The target is a MafI family immunity protein from Actinomycetes, or possibly one domain of it: MSPEEYLGAVKAVAWEAADYLPAERLAEVHSLIDHGEPAEGLCSLAWAIVNEQVQVPAALINAIYEFTAEVIEDEFMPTDLRKFQLSDGGR

The starting binder is a nanobody of 118 residues: EVQLQASGGGLVQPGGSLRLSCAASGISSNFAQLSWYRQAPGKQREVVATISFLGITKYQDSVEGRFTISRDMAKNTVYLQMNSLKPEDTAVYFCNAIVFTLEELNYWGQGTQVTVSS

In silico complex, binder last:
Amino acid sequence: MSPEEYLGAVKAVAWEAADYLPAERLAEVHSLIDHGEPAEGLCSLAWAIVNEQVQVPAALINAIYEFTAEVIEDEFMPTDLRKFQLSDGGR
Amino acid sequence: EVQLQASGGGLVQPGGSLRLSCAASGISSNFAQLSWYRQAPGKQREVVATISFLGITKYQDSVEGRFTISRDMAKNTVYLQMNSLKPEDTAVYFCNAIVFTLEELNYWGQGTQVTVSS
């Protein structure tokens, strides 16, 4: 995946998250992405989901893991993100 | 050089069904958001259905339960299955793609006419 394609995917994930989280919780996510830290932006998104205690589609959580893998160390990610997955699959 | 080609419109009786297709070419990634819009004579263009990058669908209230948007990722094609058609669904239908790259790009296809009449 090219850097441009990666950035586009991350932007799309963050854009989708606006359906589930208030804009003030997403401000840091967008700032990180816009300033060249897209994986860190998705890490911030994972914490926003947990801290706001919102249920989100499985597809959103899967994308967060996919696009932070091998960039964000596991210790910086929330350990309980999957608890906030909607129960009937997020297709 | 992104091109969107919509097809599948036609004349159908009330209660009938149609399936619209919109093939996207020139898009190098699977990160497009795809939508169907419609425009009736003398009306403003309105969103009918959207399918997101993550595959999450949204519908205008008046079509929910009757219309289904879907996407074939391998063909970069979006579909609109329209069931239980009503005269008020008569419009030109357009597809739209938003591509998330370094910049947000917005593309429109040519319309396809759907006419629901006895």
């Amino acid at each position: 995946m090219s850097p441009e394609e990666y950035l586009g995917a991350v932007k799309a994930v963050a854009w989708e998250a606006a359906d589930y989280l208030p804009a003030e919780r997403l401000a840091e996510v967008h700032s990180l992405i816009d300033h060249g830290e897209p994986a860190e932006g998705l890490c911030s998104l994972a914490w926003a989901i947990v801290n706001e205690q919102v249920q989100v589609p499985a597809a959103l959580i899967n994308a967060i893991y996919e696009f932070t893998a091998e960039v964000i160390e596991d210790e910086f990610m929330p350990t309980d993100l999957r608890k906030f997955q909607l129960s009937d699959g997020g297709r | 050089e992104v091109q969107l080609q919509a097809s599948g419109g036609g004349l159908v009786q009330p209660g009938g069904s149609l399936r619209l297709s919109c093939a996207a070419s020139g898009i190098s990634s699977n990160f497009a958001q795809l939508s169907w819009y419609r425009q009736a004579p003398g009306k403003q263009r309105e969103v009918v259905a959207t399918i997101s990058f993550l595959g999450i669908t949204k519908y205008q209230d008046s079509v929910e339960g009757r219309f289904t948007i879907s996407r074939d990722m391998a063909k970069n094609t979006v579909y609109l299955q329209m069931n239980s058609l009503k005269p008020e669904d008569t419009a030109v239908y357009f597809c739209n793609a938003i591509v998330f790259t370094l910049e947000e790009l917005n593309y429109w296809g040519q319309g396809t006419q759907v006419t629901v009449s006895s």

The site is mostly helical. One target stretch presents the small G8, A9, A12 and V13 alongside K11, W15 and the acidic E16 and D19, while another supplies A59, L60, A63 and F67. All three of the nanobody's CDR loops reach this surface. Numbering is sequential along each chain, with no antibody scheme.

The structures and binding changes here are computed, not measured. Each design mutates the best one so far, the incumbent, and is compared with it.

## Design 1: L54R+I56F

In CDR2, L54 rests against target E16, A59 and L60, and I56 against target E16 and P57. Replacing both is expected to reduce affinity sharply. No reliable binding pose emerges. Charge at 54 or extra bulk at either position could be responsible.

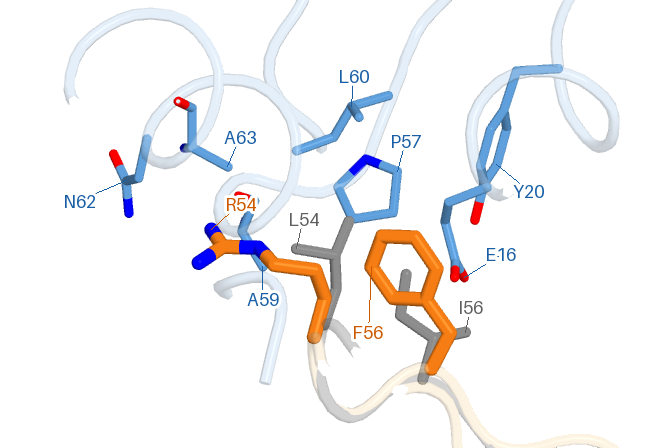
L54R+I56F laid onto the earlier pose near target E16, P57, A59 and L60, with old side chains gray, new ones orange and target residues blue. The close-ups each come from a single predicted structure, whose polar contacts are dashed; the text follows the consensus of the predictions, so the two can differ.

## Design 2: Q33R+L102D

Q33 in CDR1 lies against target W15, and the backbone of L102 in CDR3 hydrogen-bonds to target K11. Predicted affinity is lower. R33 keeps W15 and forms salt bridges with target E16 and D19, but D102 has no stable contact, and binder F53 loses target V13 and F67. The new charge pairs apparently cannot cover the losses.

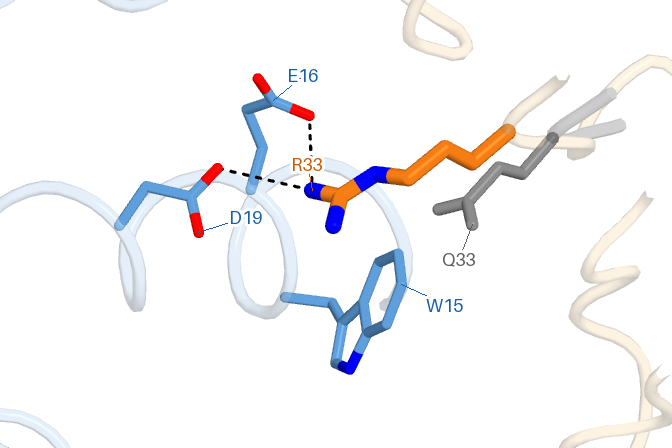
Q33R with target W15, E16 and D19.

## Design 3: F53L+G55T

These CDR2 residues differ in reach: F53 covers target A9, A12, V13 and F67, while G55 has no lasting contact. The pair is expected to reduce affinity. L53 holds only A12 and T55 adds nothing, so lost packing is a plausible cause.

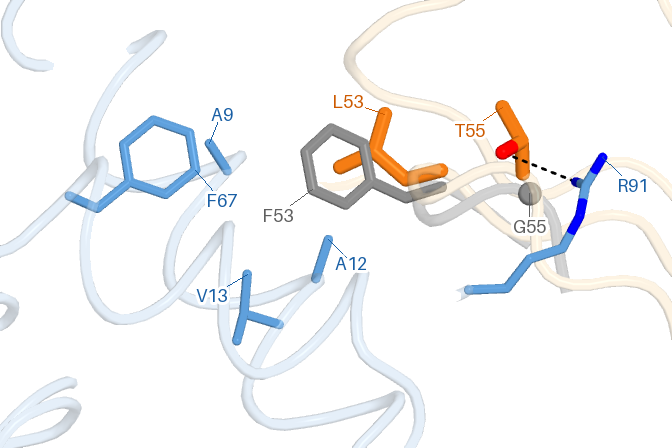
F53L+G55T with target A9, A12, V13 and F67.

## Design 4: S29E+L54R

S29 in CDR1 just brushes target E5, and L54 sits on target E16, A59 and L60. Predicted affinity is much lower, with no dependable pose. Arginine at a largely nonpolar spot is the common suspect with design 1, though E29 might also be repelled by E5.

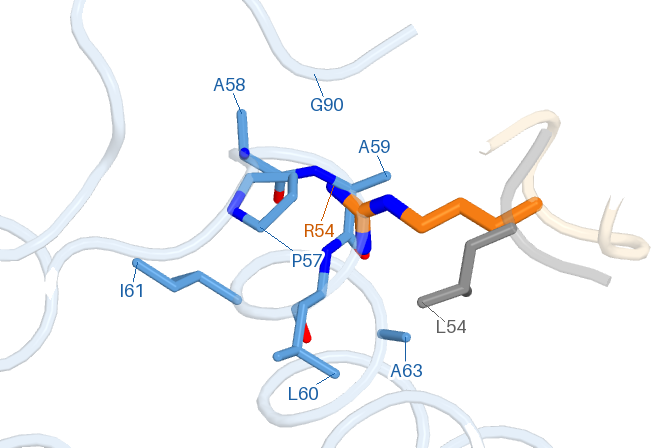
L54R laid onto the earlier pose near target A59, L60 and A63.

## Design 5: F100G

F100 in CDR3 nestles among target G8, K11, A12 and W15. With glycine, predicted affinity is far lower and the model cannot place the binder confidently. The ring probably fills space left by the target's small G8 and A12, and glycine may loosen the loop as well.

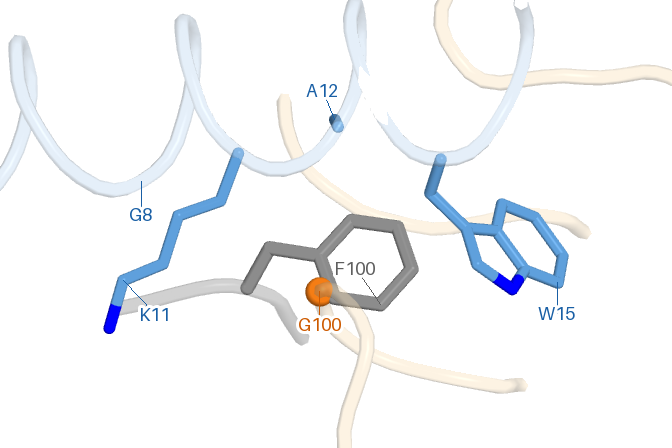
F100G with target G8, K11, A12 and W15.

## Design 6: F53L

This time only F53 changes, at its place over target A9, A12, V13 and F67. Predicted affinity is again lower. Leucine reaches just the alanines, and binder F31 loses target M1 and A9. G55T is therefore not needed for a drop, and hydrophobicity alone seems insufficient at 53.

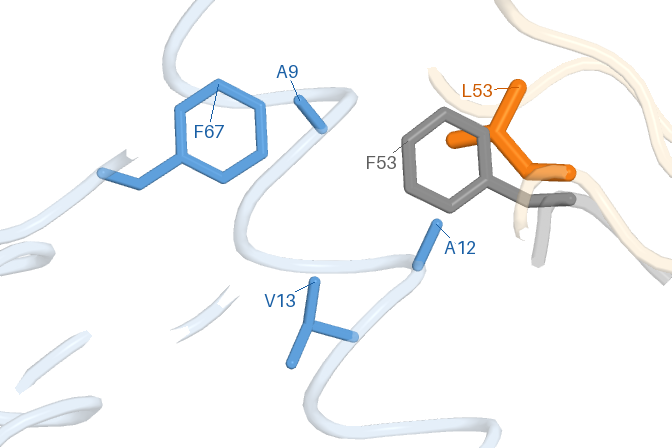
F53L with target A9, A12, V13 and F67.

## Design 7: F31L+L54F

F31 in CDR1 touches target M1 and A9, while L54 meets target E16, A59 and L60. Exchanging their side chains is expected to reduce affinity greatly, and no convincing pose results. Both remain hydrophobic, which points to shape, although either mutation could be at fault.

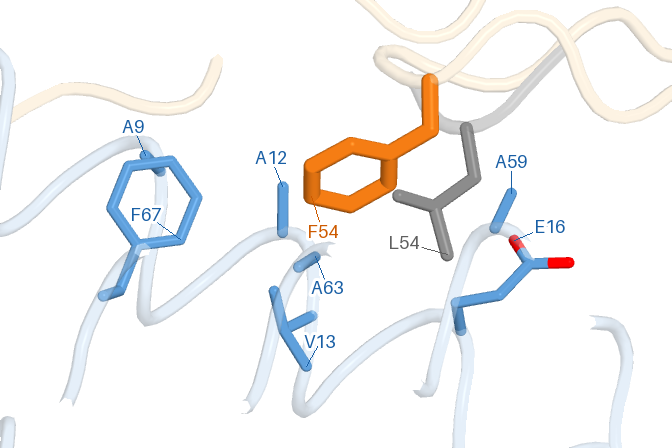
L54F among target V13, E16, A59 and A63.

## Design 8: F53Y+I56T

Each mutation introduces a hydroxyl: one at F53, over target A9, A12, V13 and F67, the other at I56, beside target E16 and P57. Predicted affinity is higher, and this becomes the incumbent.

Y53 retains all but F67, and T56 hydrogen-bonds to E16. Binder F31 loses target M1 and A9, and binder F100 loses target G8. Keeping a ring while giving the carboxylate a partner may outweigh those losses, but neither mutation can be credited separately.

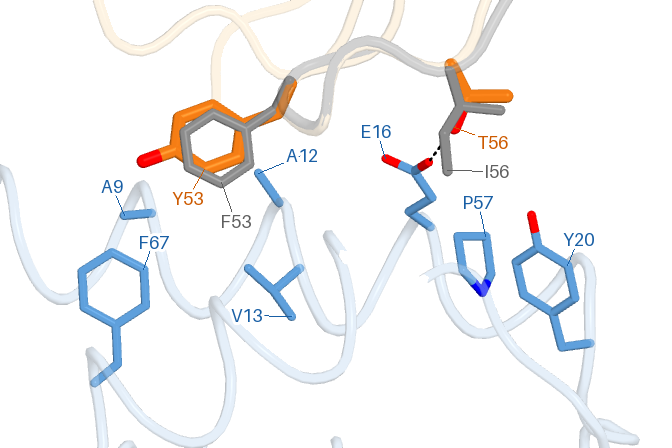
F53Y+I56T with target A9, A12, V13, E16, P57 and F67.

## Design 9: T56M

Methionine replaces the threonine that hydrogen-bonds to target E16. Predicted affinity is about the same, so T56 stays. M56 leans on target P57 instead, suggesting that this position can trade a polar contact for a nonpolar one.

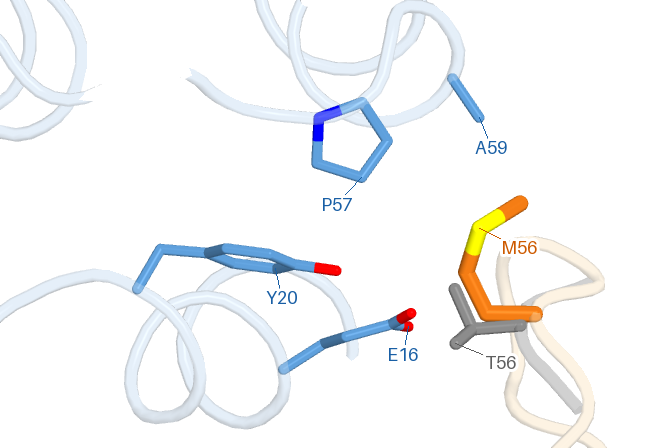
T56M with target E16, Y20, P57 and A59.

## Design 10: F100D

The incumbent's F100 presses against target K11, A12 and W15. Aspartate here is expected to reduce affinity steeply. D100 only grazes K11, and binder T101 gains target W15 but loses its backbone hydrogen bond to K11. A nearby positive charge seems poor compensation for the missing ring.

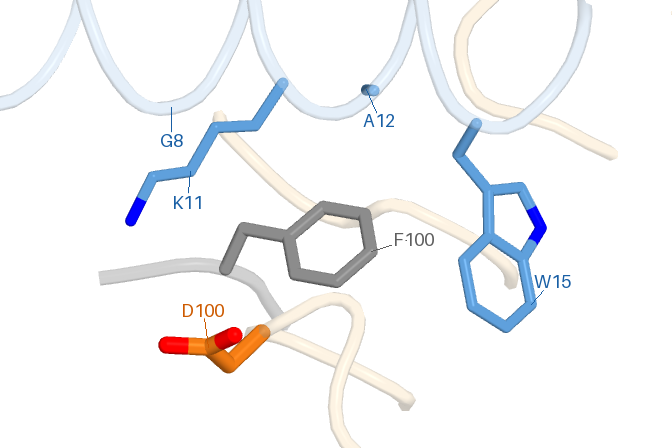
F100D with target G8, K11, A12 and W15.

## Design 11: Y53I

Y53 spans target A9, A12 and V13. Isoleucine makes predicted affinity much lower and leaves the pose uncertain. Together with the leucine result, this suggests that the patch prefers a flat aromatic face to a branched chain.

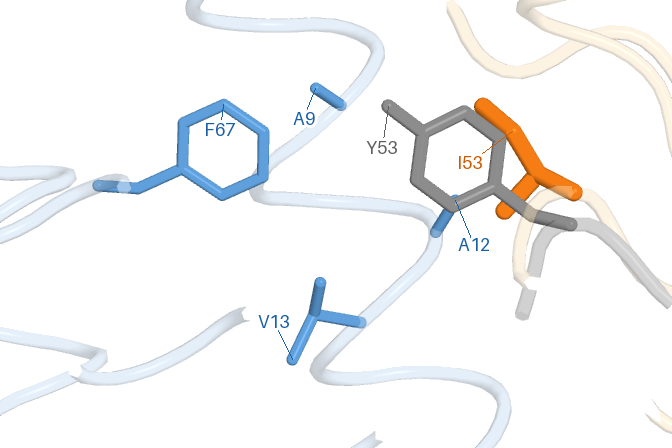
Y53I with target A9, A12, V13 and F67.

## Design 12: F100D+L102W

F100, on target K11, A12 and W15, again becomes aspartate, while L102, which only skims K11, becomes tryptophan. Predicted affinity is essentially unchanged, and the incumbent stays.

D100 still hardly meets K11, but W102 lies against target K11, H30 and I33 and hydrogen-bonds to target D34. Because L102W is the only difference from design 10, it accounts for the recovery, probably by reaching this additional surface.

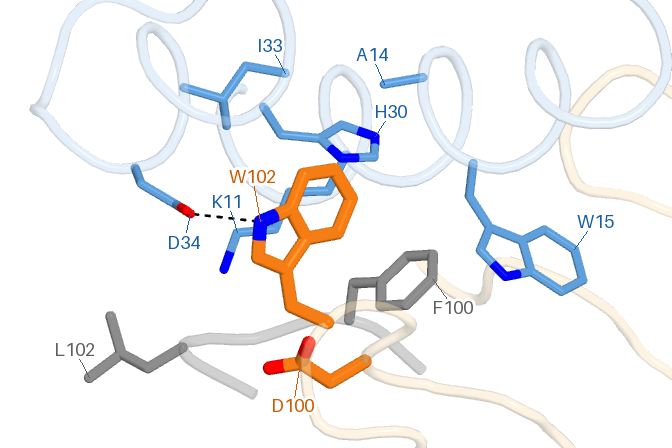
L102W+F100D, with the old binder laid onto the new pose, near target K11, W15, H30, I33 and D34.

## Design 13: Q33N

Binder Q33, resting on target W15, is shortened by one methylene. The mutation is expected to reduce affinity. N33 scarcely reaches W15, and binder Y53 loses target V13, although binder F31 and F100 gain some packing. Glutamine's length appears to matter.

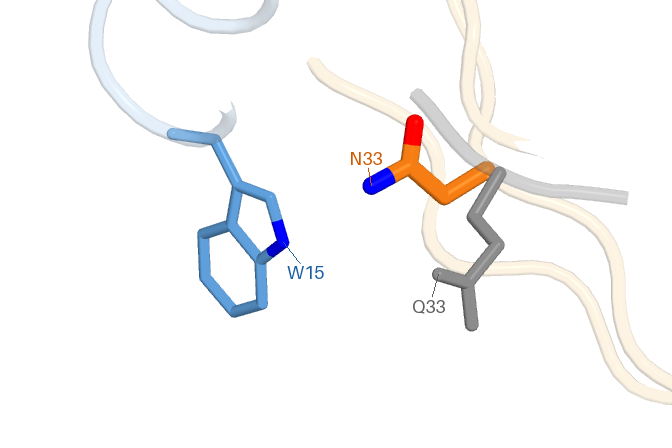
Q33N with target W15.

## Design 14: S29L

S29 has no persistent target contact in the incumbent. With leucine, predicted affinity is higher, and S29L is carried forward.

L29 makes no steady contact either. Elsewhere, binder F31 gains target E5 and A9, Q33 switches from packing to hydrogen bonding with target W15, and T101 loses its backbone bond to target K11. A shift in CDR1 is possible, but the contacts do not clearly explain the gain.

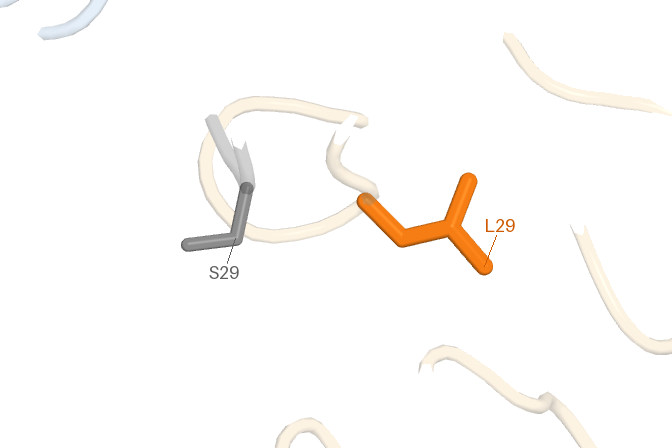
S29L, with no target residue close enough to be drawn.

## Design 15: F100I

F100 now contacts target G8, K11, A12 and W15. Predicted affinity is far lower with isoleucine, and no trustworthy pose is found. Even a sizeable hydrophobic replacement falls short, so the ring's breadth is probably what suits this spot.

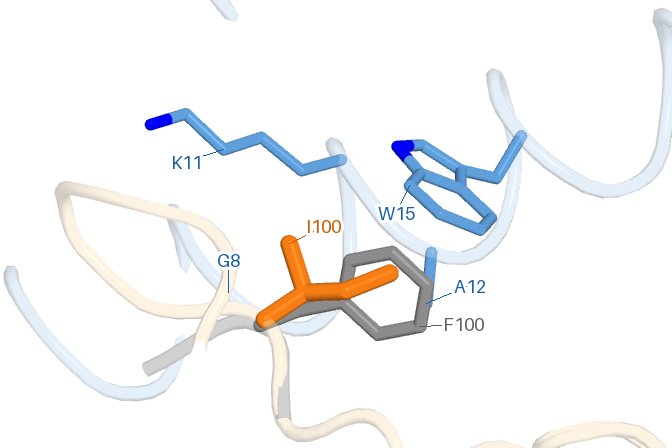
F100I with target G8, K11, A12 and W15.

## Design 16: T101G+E104I

In CDR3, T101 lightly touches target E4, E5 and G8, and E104 has no regular partner. The pair is expected to enhance affinity, and both mutations join the incumbent.

I104 settles against target W15. The backbones of G101 and L102 hydrogen-bond to target K11, and L102 also meets target E4. Glycine may let the loop sit closer while isoleucine covers the indole, but their shares are unresolved.

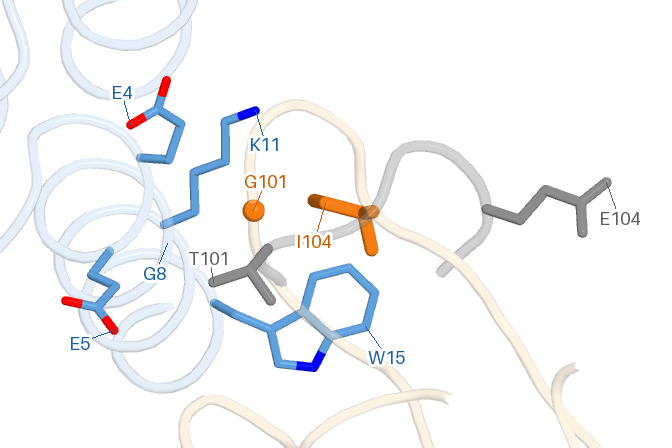
T101G+E104I with target E4, E5, G8, K11 and W15.

## Design 17: L54V

L54 now touches target V13, E16, A59, L60 and A63. Valine leaves predicted affinity roughly level, so leucine is retained. V54 keeps only A59, binder S52 gains packing on E16, and Q33 loses its hydrogen bond to target W15. The lost contacts cost surprisingly little, suggesting that 54 tolerates a smaller aliphatic residue.

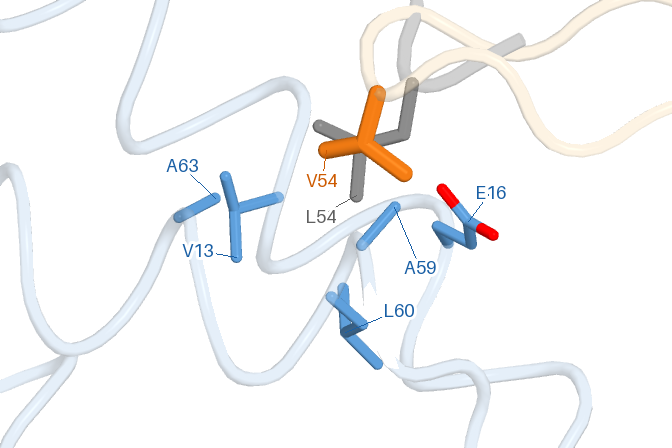
L54V with target V13, E16, A59, L60 and A63.

## The resulting binder

Design 16 is the best overall, carrying S29L+F53Y+I56T+T101G+E104I. Its interface is confidently modelled, and its predicted affinity is much higher than that of the start.

Its sequence is: EVQLQASGGGLVQPGGSLRLSCAASGISLNFAQLSWYRQAPGKQREVVATISYLGTTKYQDSVEGRFTISRDMAKNTVYLQMNSLKPEDTAVYFCNAIVFGLEILNYWGQGTQVTVSS

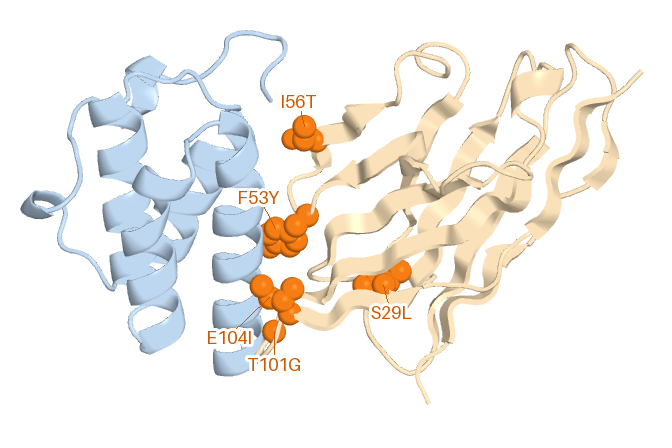
The final complex, with the target pale blue, the binder pale orange and side chains that differ from the start as orange spheres.

## What this target wants

The predictions favor aromatic rings over the target's small helical residues: tyrosine or phenylalanine at binder 53 on target A9 and A12, and phenylalanine at binder 100 among target G8, K11, A12 and W15. Tryptophan at binder 102 can offset aspartate at 100, but is untested alongside F100.

Around these anchors, the favored binder surrounds target W15 with Q33, I98 and I104, and offers target K11 the backbone of G101 and L102. Binder S52 and T56 hydrogen-bond to target E16, though methionine serves about equally at 56, and binder K58 pairs with target D19. Position 54 suits leucine or valine near target A59. In CDR1, F31 covers target M1, E5 and A9, and leucine at 29 helps without a steady contact of its own.

The predictions argue against removing either anchor ring or shortening Q33. Arginine and phenylalanine at binder 54 also look risky, although each appears only alongside another mutation.